# Designing a nanobody against BepR

The target is the HTH-type transcriptional repressor BepR, from Mycobacteriaceae.

Target sequence: MPRALTREELQAQTREIVLVAAEKVFLQKGFHATTVAQIAAEAGRTQGSIYSNFESKDALCQQLLQIHYEGWLTQVALAVMAKESAADKLAIVETKWRVLSGETDWIGLTAEYLLAVRHDPEQAQLIRENVTGLQAGVKAVFAGQLEADGIAALEHPILDDAVAAIVATGMGLVVNHMLGLVEPDQSTSVFMQTLETWRDRLSSSP

Starting nanobody, numbered sequentially along the chain: QVQLVETGGGLVQPGGSLRLSCTASGFKIKDYFMTWYRQAPGKQRELVAVIGPFRSPPNYTDSVRGRFTISRDNTKNMVYLQMNSLKPEDTAVYYCNVLGSSSWGQGTQVTVSS

The predicted pose of the binder on its target:
Amino acid sequence: MPRALTREELQAQTREIVLVAAEKVFLQKGFHATTVAQIAAEAGRTQGSIYSNFESKDALCQQLLQIHYEGWLTQVALAVMAKESAADKLAIVETKWRVLSGETDWIGLTAEYLLAVRHDPEQAQLIRENVTGLQAGVKAVFAGQLEADGIAALEHPILDDAVAAIVATGMGLVVNHMLGLVEPDQSTSVFMQTLETWRDRLSSSP
Amino acid sequence: QVQLVETGGGLVQPGGSLRLSCTASGFKIKDYFMTWYRQAPGKQRELVAVIGPFRSPPNYTDSVRGRFTISRDNTKNMVYLQMNSLKPEDTAVYYCNVLGSSSWGQGTQVTVSS
């Protein structure tokens, strides 16, 4: 017989169950059509127990998206940093891009959520913090192309431009793919060309 | 000036535990991915663990998964590596760094020997 869980352990267990249920319902119905009541029913929990762990449907969705994409970023960082050559690193990035950009359910949920919370200052702040992590990951991948030391390389202005361009291109290609405006192979080709263009530009920078 | 200083290394028997600390000065770690690397004699430096700037789960190489835990304290500007169930093959100089930085501190020696 397992021992009785502490209050903190029961709350952590409930949080995990709710996140699993929320993932299923949000990916199935989208952000707007999903209600906390539906998530509670799927989780086998009360709405009150969801609100004791998450401030709102918005916060719950934000946490779900954060867990998913930050997990991807750390996985990619590990895989890329295991390679020595730039060509091998870019091959890993290409493979990971094809998988991520093909996750149409997650892309759709992300797009719907961002539009829904665009006027909410609290959620906008959380979104900006999440994007900072994505930008830090992209910076880490390309900082090695500069002949600068330590933190100075990571804060180099040309790297900021590269990061902004790469993130904007990636987001645009994902949206265009979702709308049927670009085919998967073309999306990958354009993304990788953008990365290689900036890699070359960074390598020639003083 | 920007520094990362590693401490907490030492001699330990197989199966033992150590906790490494990394103190950052001259910048704030809060917006960066923080890492631990290690370098055994005659080998290349290898990534061991990475933790993002948010509450996302950290990640590990397979050889340490389940035994090592990376954590961060943004208020104290510190990163930690809790190492449990240590093996002789964990013997190395351990380095803390910001992901993507090519600048390394002195590291801290961990020796696992009977």

Every structure and binding effect described here is a computational prediction, with no measurement behind it.

1. The first design mutates the nanobody from F to Q at position 27, F to I at position 54 and S to N at position 103. Predicted binding is about the same as for the starting sequence, which remains the reference. In CDR2, F54 lies against target residues E70, E129, N130 and G133, whereas I54 rests on Q66. The CDR1 mutation gives up a contact with the target's I151, and the nanobody's Y32 loses its contacts too. These losses do not explain the unchanged result.

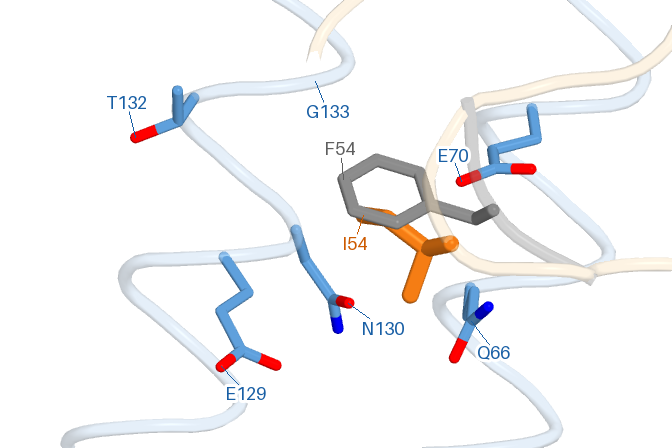
F to I at position 54 near target Q66, E70, E129, N130 and G133, with the old side chain gray, the new one orange and target residues blue. Only one of the repeated predictions is pictured each time, with dashes for its possible hydrogen bonds; the description keeps to bonds found in a majority of the models.

2. Next come F to V at position 54 and P to A at position 58. Computed binding hardly moves, and the reference stays. V54 only grazes the target's Q66, E70 and N130, and position 58 has no lasting contact either way. The aromatic ring at 54 appears dispensable.

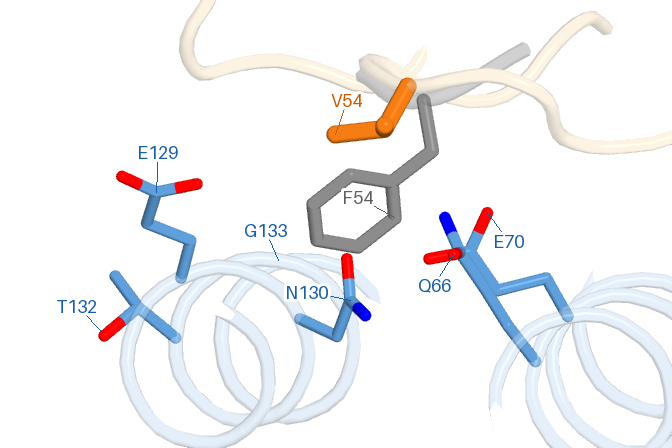
F to V at position 54, with target Q66, E70, E129, N130 and G133.

3. With F to N at position 54 alone, predicted binding is weaker, so the mutation is dropped. N54 hydrogen bonds to the target's E70 but lacks the ring's contacts with E129, N130 and G133. In CDR1, F27 also loses target I151, and Y32 its hydrogen bond to target E155. The new polar contact apparently cannot make up for all this.

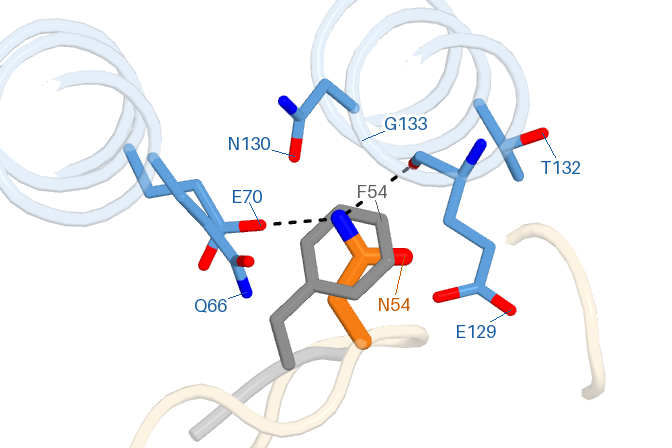
F to N at position 54, alongside target E70, E129, N130 and G133.

4. Two mutations go into CDR3: S to N at position 101 and S to K at position 102. Computed binding goes up, and this design becomes the reference. Both serines touch only G150, in a target loop. N101 hydrogen bonds to that glycine's backbone and also meets I151, while K102 bonds to the backbone of L146 and A148 and lies against D149. Longer polar side chains seem to suit this exposed backbone, though neither mutation is tested alone.

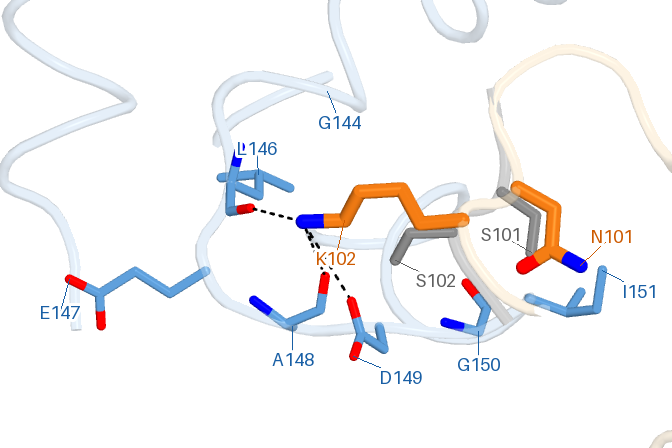
S to N at position 101 and S to K at position 102, beside target L146, A148, D149, G150 and I151.

5. Changing P to V at position 57 makes predicted binding much weaker, and the reference stands. In CDR2, P57 touches the target's I67, and V57 adds E70 and G71. Farther away, however, the nanobody's V2 and F27 leave target I151, and Y32 loses its bond to E155. Proline restricts the backbone, so removing it from this version of the loop may alter how the whole nanobody sits.

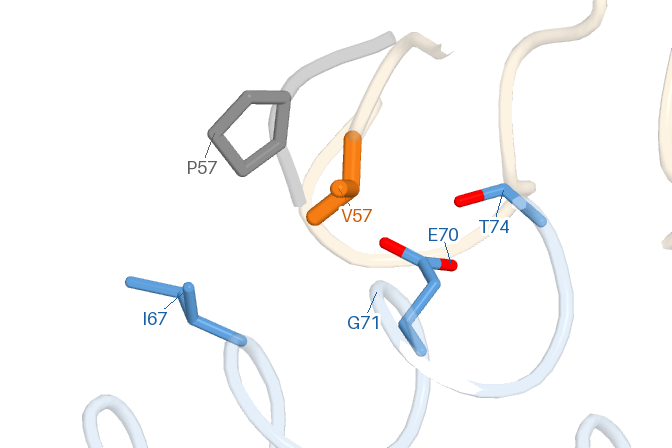
P to V at position 57, with target I67, E70 and G71.

6. This design pairs V to Q at position 50 with L to W at position 99. Computed binding falls sharply, and neither is kept. V50 in CDR2 rests on the target's T74 and L78, and L99 in CDR3 fits against A77, M81 and A140. After mutation the nanobody shifts, with Q50 on M81 and W99 on V80, M81, V141 and G144. Its D31 gains a salt bridge to target K139, but V2 and F27 lose I151. Either a polar amide or a bulky ring could disturb this largely hydrophobic surface.

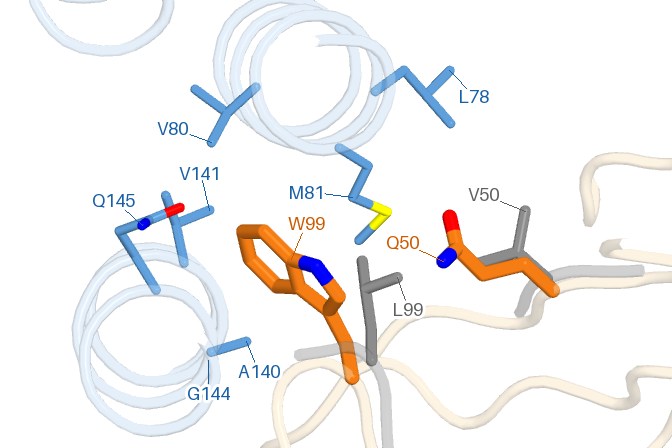
V to Q at position 50 and L to W at position 99 near target L78, V80, M81, A140, V141 and G144, with the old binder overlaid on the new pose.

7. After Y to L at position 32, predicted binding is far weaker, so tyrosine stays. Y32 in CDR1 leans on the target's L154 and hydrogen bonds to E155. Leucine, shorter and without a hydroxyl, keeps no stable contact, and the nanobody's N59 loses a bond to target T74 as well. Tyrosine seems well suited here, although design 1 loses its contacts without an evident cost, so they may not be the whole explanation.

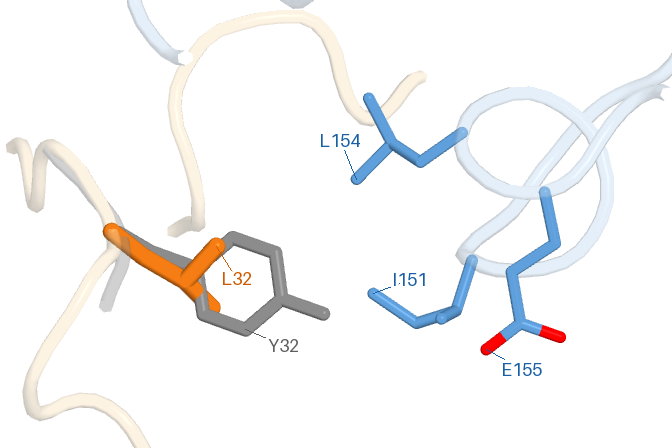
Y to L at position 32, facing target I151, L154 and E155.

8. The mutations are R to M at position 55, S to G at position 56 and K to S at position 102. Predicted binding is stronger, making this the reference. Like the arginine, M55 only brushes the target, around Q63 and Q66. G56 hydrogen bonds to target E70 through its backbone, replacing the serine's bond. The restored S102 loses the lysine's contacts, and N101 its bond to target G150. The contacts do not account for the gain, though glycine's flexibility might help CDR2 settle against the helix.

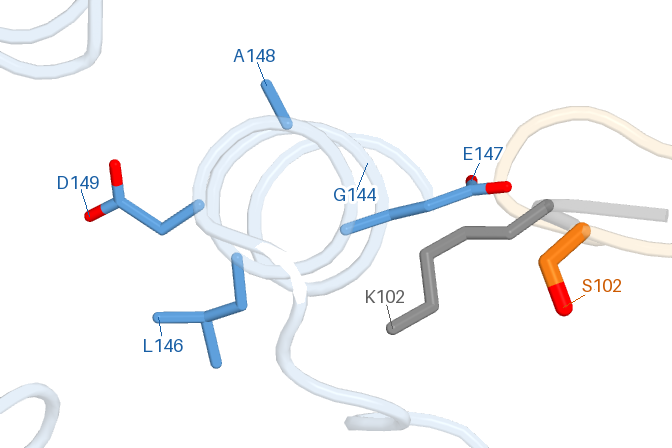
K to S at position 102, next to target L146, A148 and D149.

9. Computed binding goes down with L to F at position 99, and the reference is unchanged. F99 keeps leucine's contacts with target A77, M81 and A140 and adds V141. Touching more residues need not mean fitting better: a rigid ring may sit less comfortably between these helices than leucine does.

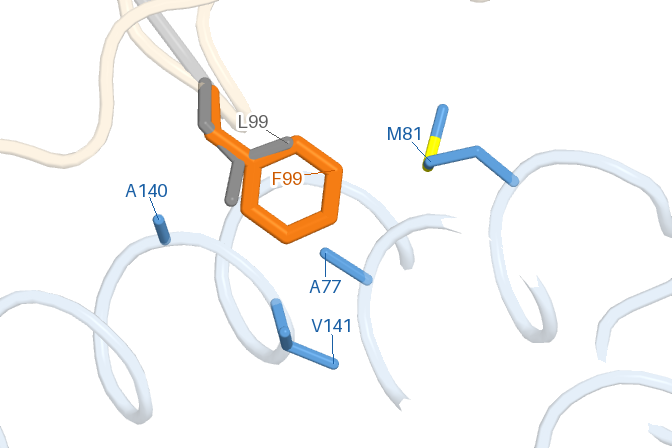
L to F at position 99, among target A77, M81, A140 and V141.

10. With G to S at position 52, predicted binding is much weaker, and glycine is retained. G52 in CDR2 makes only glancing contact with the target's E70 and T74. The variant has no reliably predicted placement, so its contacts cannot be read. There may be no room for a side chain, or the loop may need a backbone shape that glycine allows.

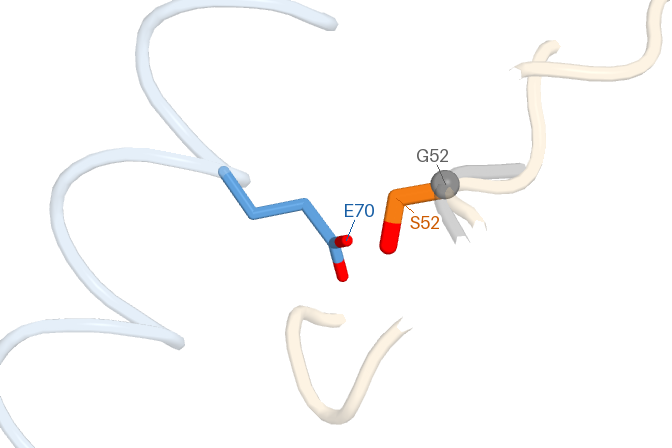
G to S at position 52 near target E70, with the variant overlaid on the earlier design's pose.

11. For L to E at position 99, computed binding drops steeply, so leucine remains. E99 still meets the target's A140 but loses A77 and M81. These nonpolar side chains offer a carboxylate no partner, which probably makes the charge costly to bury.

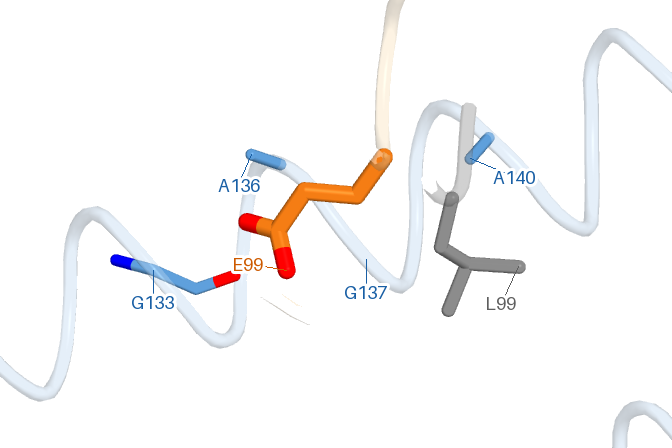
L to E at position 99 near target G133, A136, G137 and A140, with the old binder overlaid on the new pose.

12. Combining G to K at position 52 with F to M at position 54 leaves predicted binding far weaker, and both are discarded. K52 forms a salt bridge with the target's E70 and touches T74. M54 lies on E70, L73 and G133, without the backbone bond to E70 that F54 has in the reference. Meanwhile, the nanobody's L47 loses target L78 and M81, and V50 loses T74. The salt bridge may come at the price of this neighboring packing.

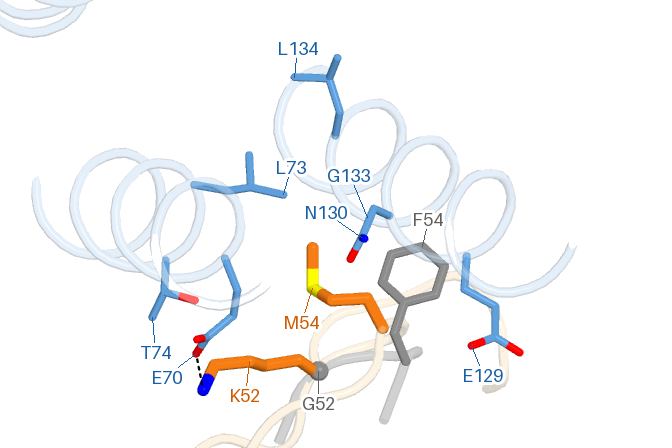
G to K at position 52 and F to M at position 54 near target E70, L73, T74 and G133, with the old binder overlaid on the new pose.

13. Now G to K at position 52 is made alone. Computed binding again goes down a long way, and the reference holds. K52 touches the target's T74 without a salt bridge, and the nanobody shifts, parting F33 from target L73, L47 from L78 and V50 from T74. Lysine is thus enough to cause a large loss. Taken with the serine result, this suggests that the position needs glycine's small size or flexibility.

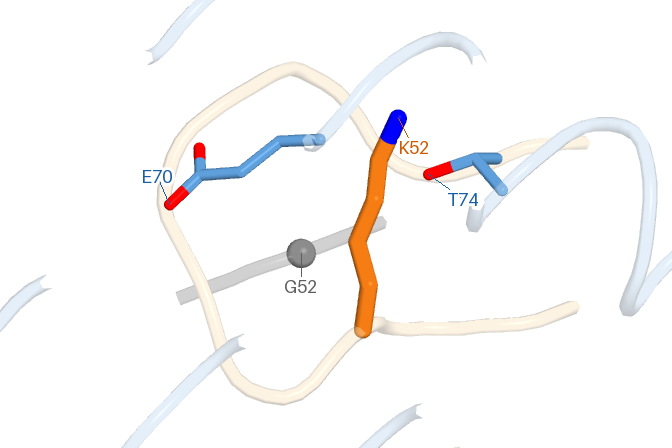
G to K at position 52, with target E70 and T74.

14. The next design has F to T at position 54 and M to L at position 55. Computed binding goes up, and it takes over as the reference. T54 keeps the backbone bond to the target's E70 and adds hydrogen bonds to Q66 and E70. Where methionine only skims the surface, L55 settles on Q63 and I67 and offers E70 another backbone bond. The nanobody's P53 also reaches target G133. A hydroxyl beside a nonpolar branch plausibly matches this mixed surface, but the credit belongs to the pair.

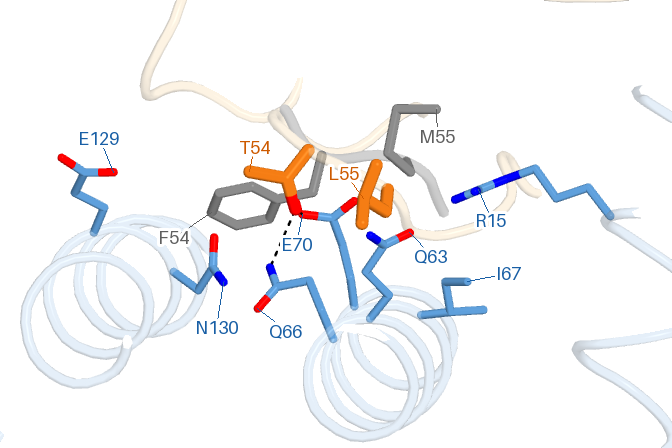
F to T at position 54 and M to L at position 55, against target Q63, Q66, I67 and E70.

15. With I to W at position 51 and L to T at position 55, predicted binding is weaker, and neither carries forward. Position 51 has no persistent target contact before or after. T55 hydrogen bonds to the target's Q66 but gives up leucine's packing on Q63 and I67 and its backbone bond to E70. That may be a poor trade, although the bulky W51 could also disturb the nanobody itself.

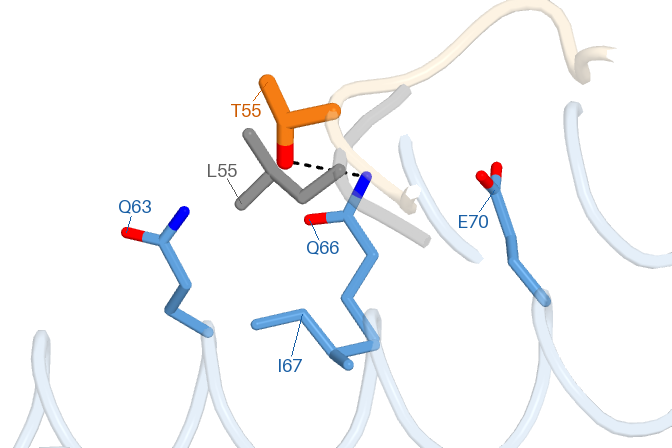
L to T at position 55, near target Q63, Q66, I67 and E70.

16. P to V at position 57 is tried on the current reference. Predicted binding is stronger, and the mutation is kept. P57 touches the target's I67 and G71, while V57 lies against E70 and gives it a backbone hydrogen bond, which proline cannot donate. T54 loses one bond to E70, but L55 gains contact with target Q66 and F33 with A136. The outcome is the reverse of design 5, probably because the rebuilt positions 54 to 56 now let the loop use valine's backbone NH.

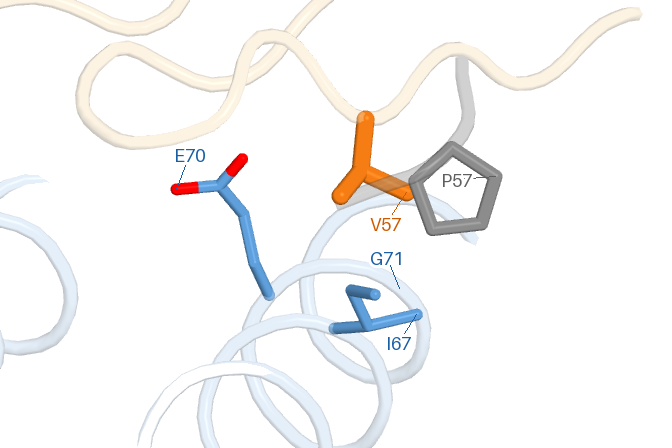
P to V at position 57, beside target I67, E70 and G71.

Design 16 is the best overall, with much stronger predicted binding than the start. It differs by T54, L55, G56, V57 and N101.

Final sequence: QVQLVETGGGLVQPGGSLRLSCTASGFKIKDYFMTWYRQAPGKQRELVAVIGPTLGVPNYTDSVRGRFTISRDNTKNMVYLQMNSLKPEDTAVYYCNVLGNSSWGQGTQVTVSS

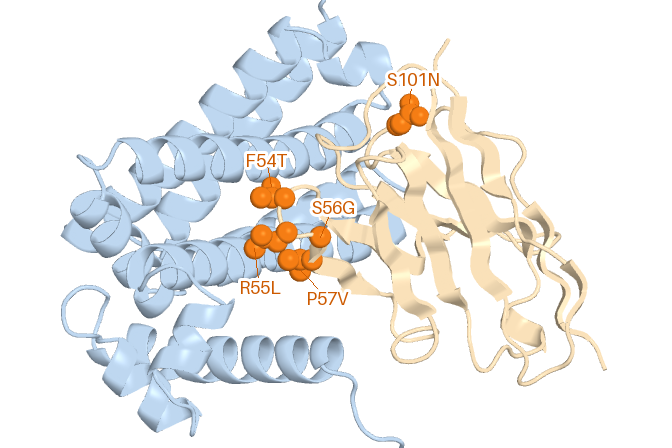
The final complex, with the target pale blue, the nanobody pale orange and side chains that differ from the start as orange spheres.

The predictions favor a CDR2 that surrounds the target's E70 with backbone hydrogen bonds from positions 54 to 57. Small, polar T54 meets target Q66, nonpolar L55 covers I67, and glycine occupies position 56. Valine at 57 is favored only in this rebuilt loop.

Along the target's helices, they favor hydrophobic packing: the nanobody's F33 on L73, T74, A136 and G137, L47 and V50 on L78, and medium-sized L99 on A77, M81 and A140. At the edge, the nanobody's V2, F27, Y32 and V98 gather around target I151, with Y32 bonding to E155. Polar N101 and S102 meet the target loop from A148 to G150.

The predictions argue against replacing G52, putting a ring or a charge at 99, or exchanging Y32 for leucine. They also give little reason to add a hydrogen bond or salt bridge if the packing around it is lost.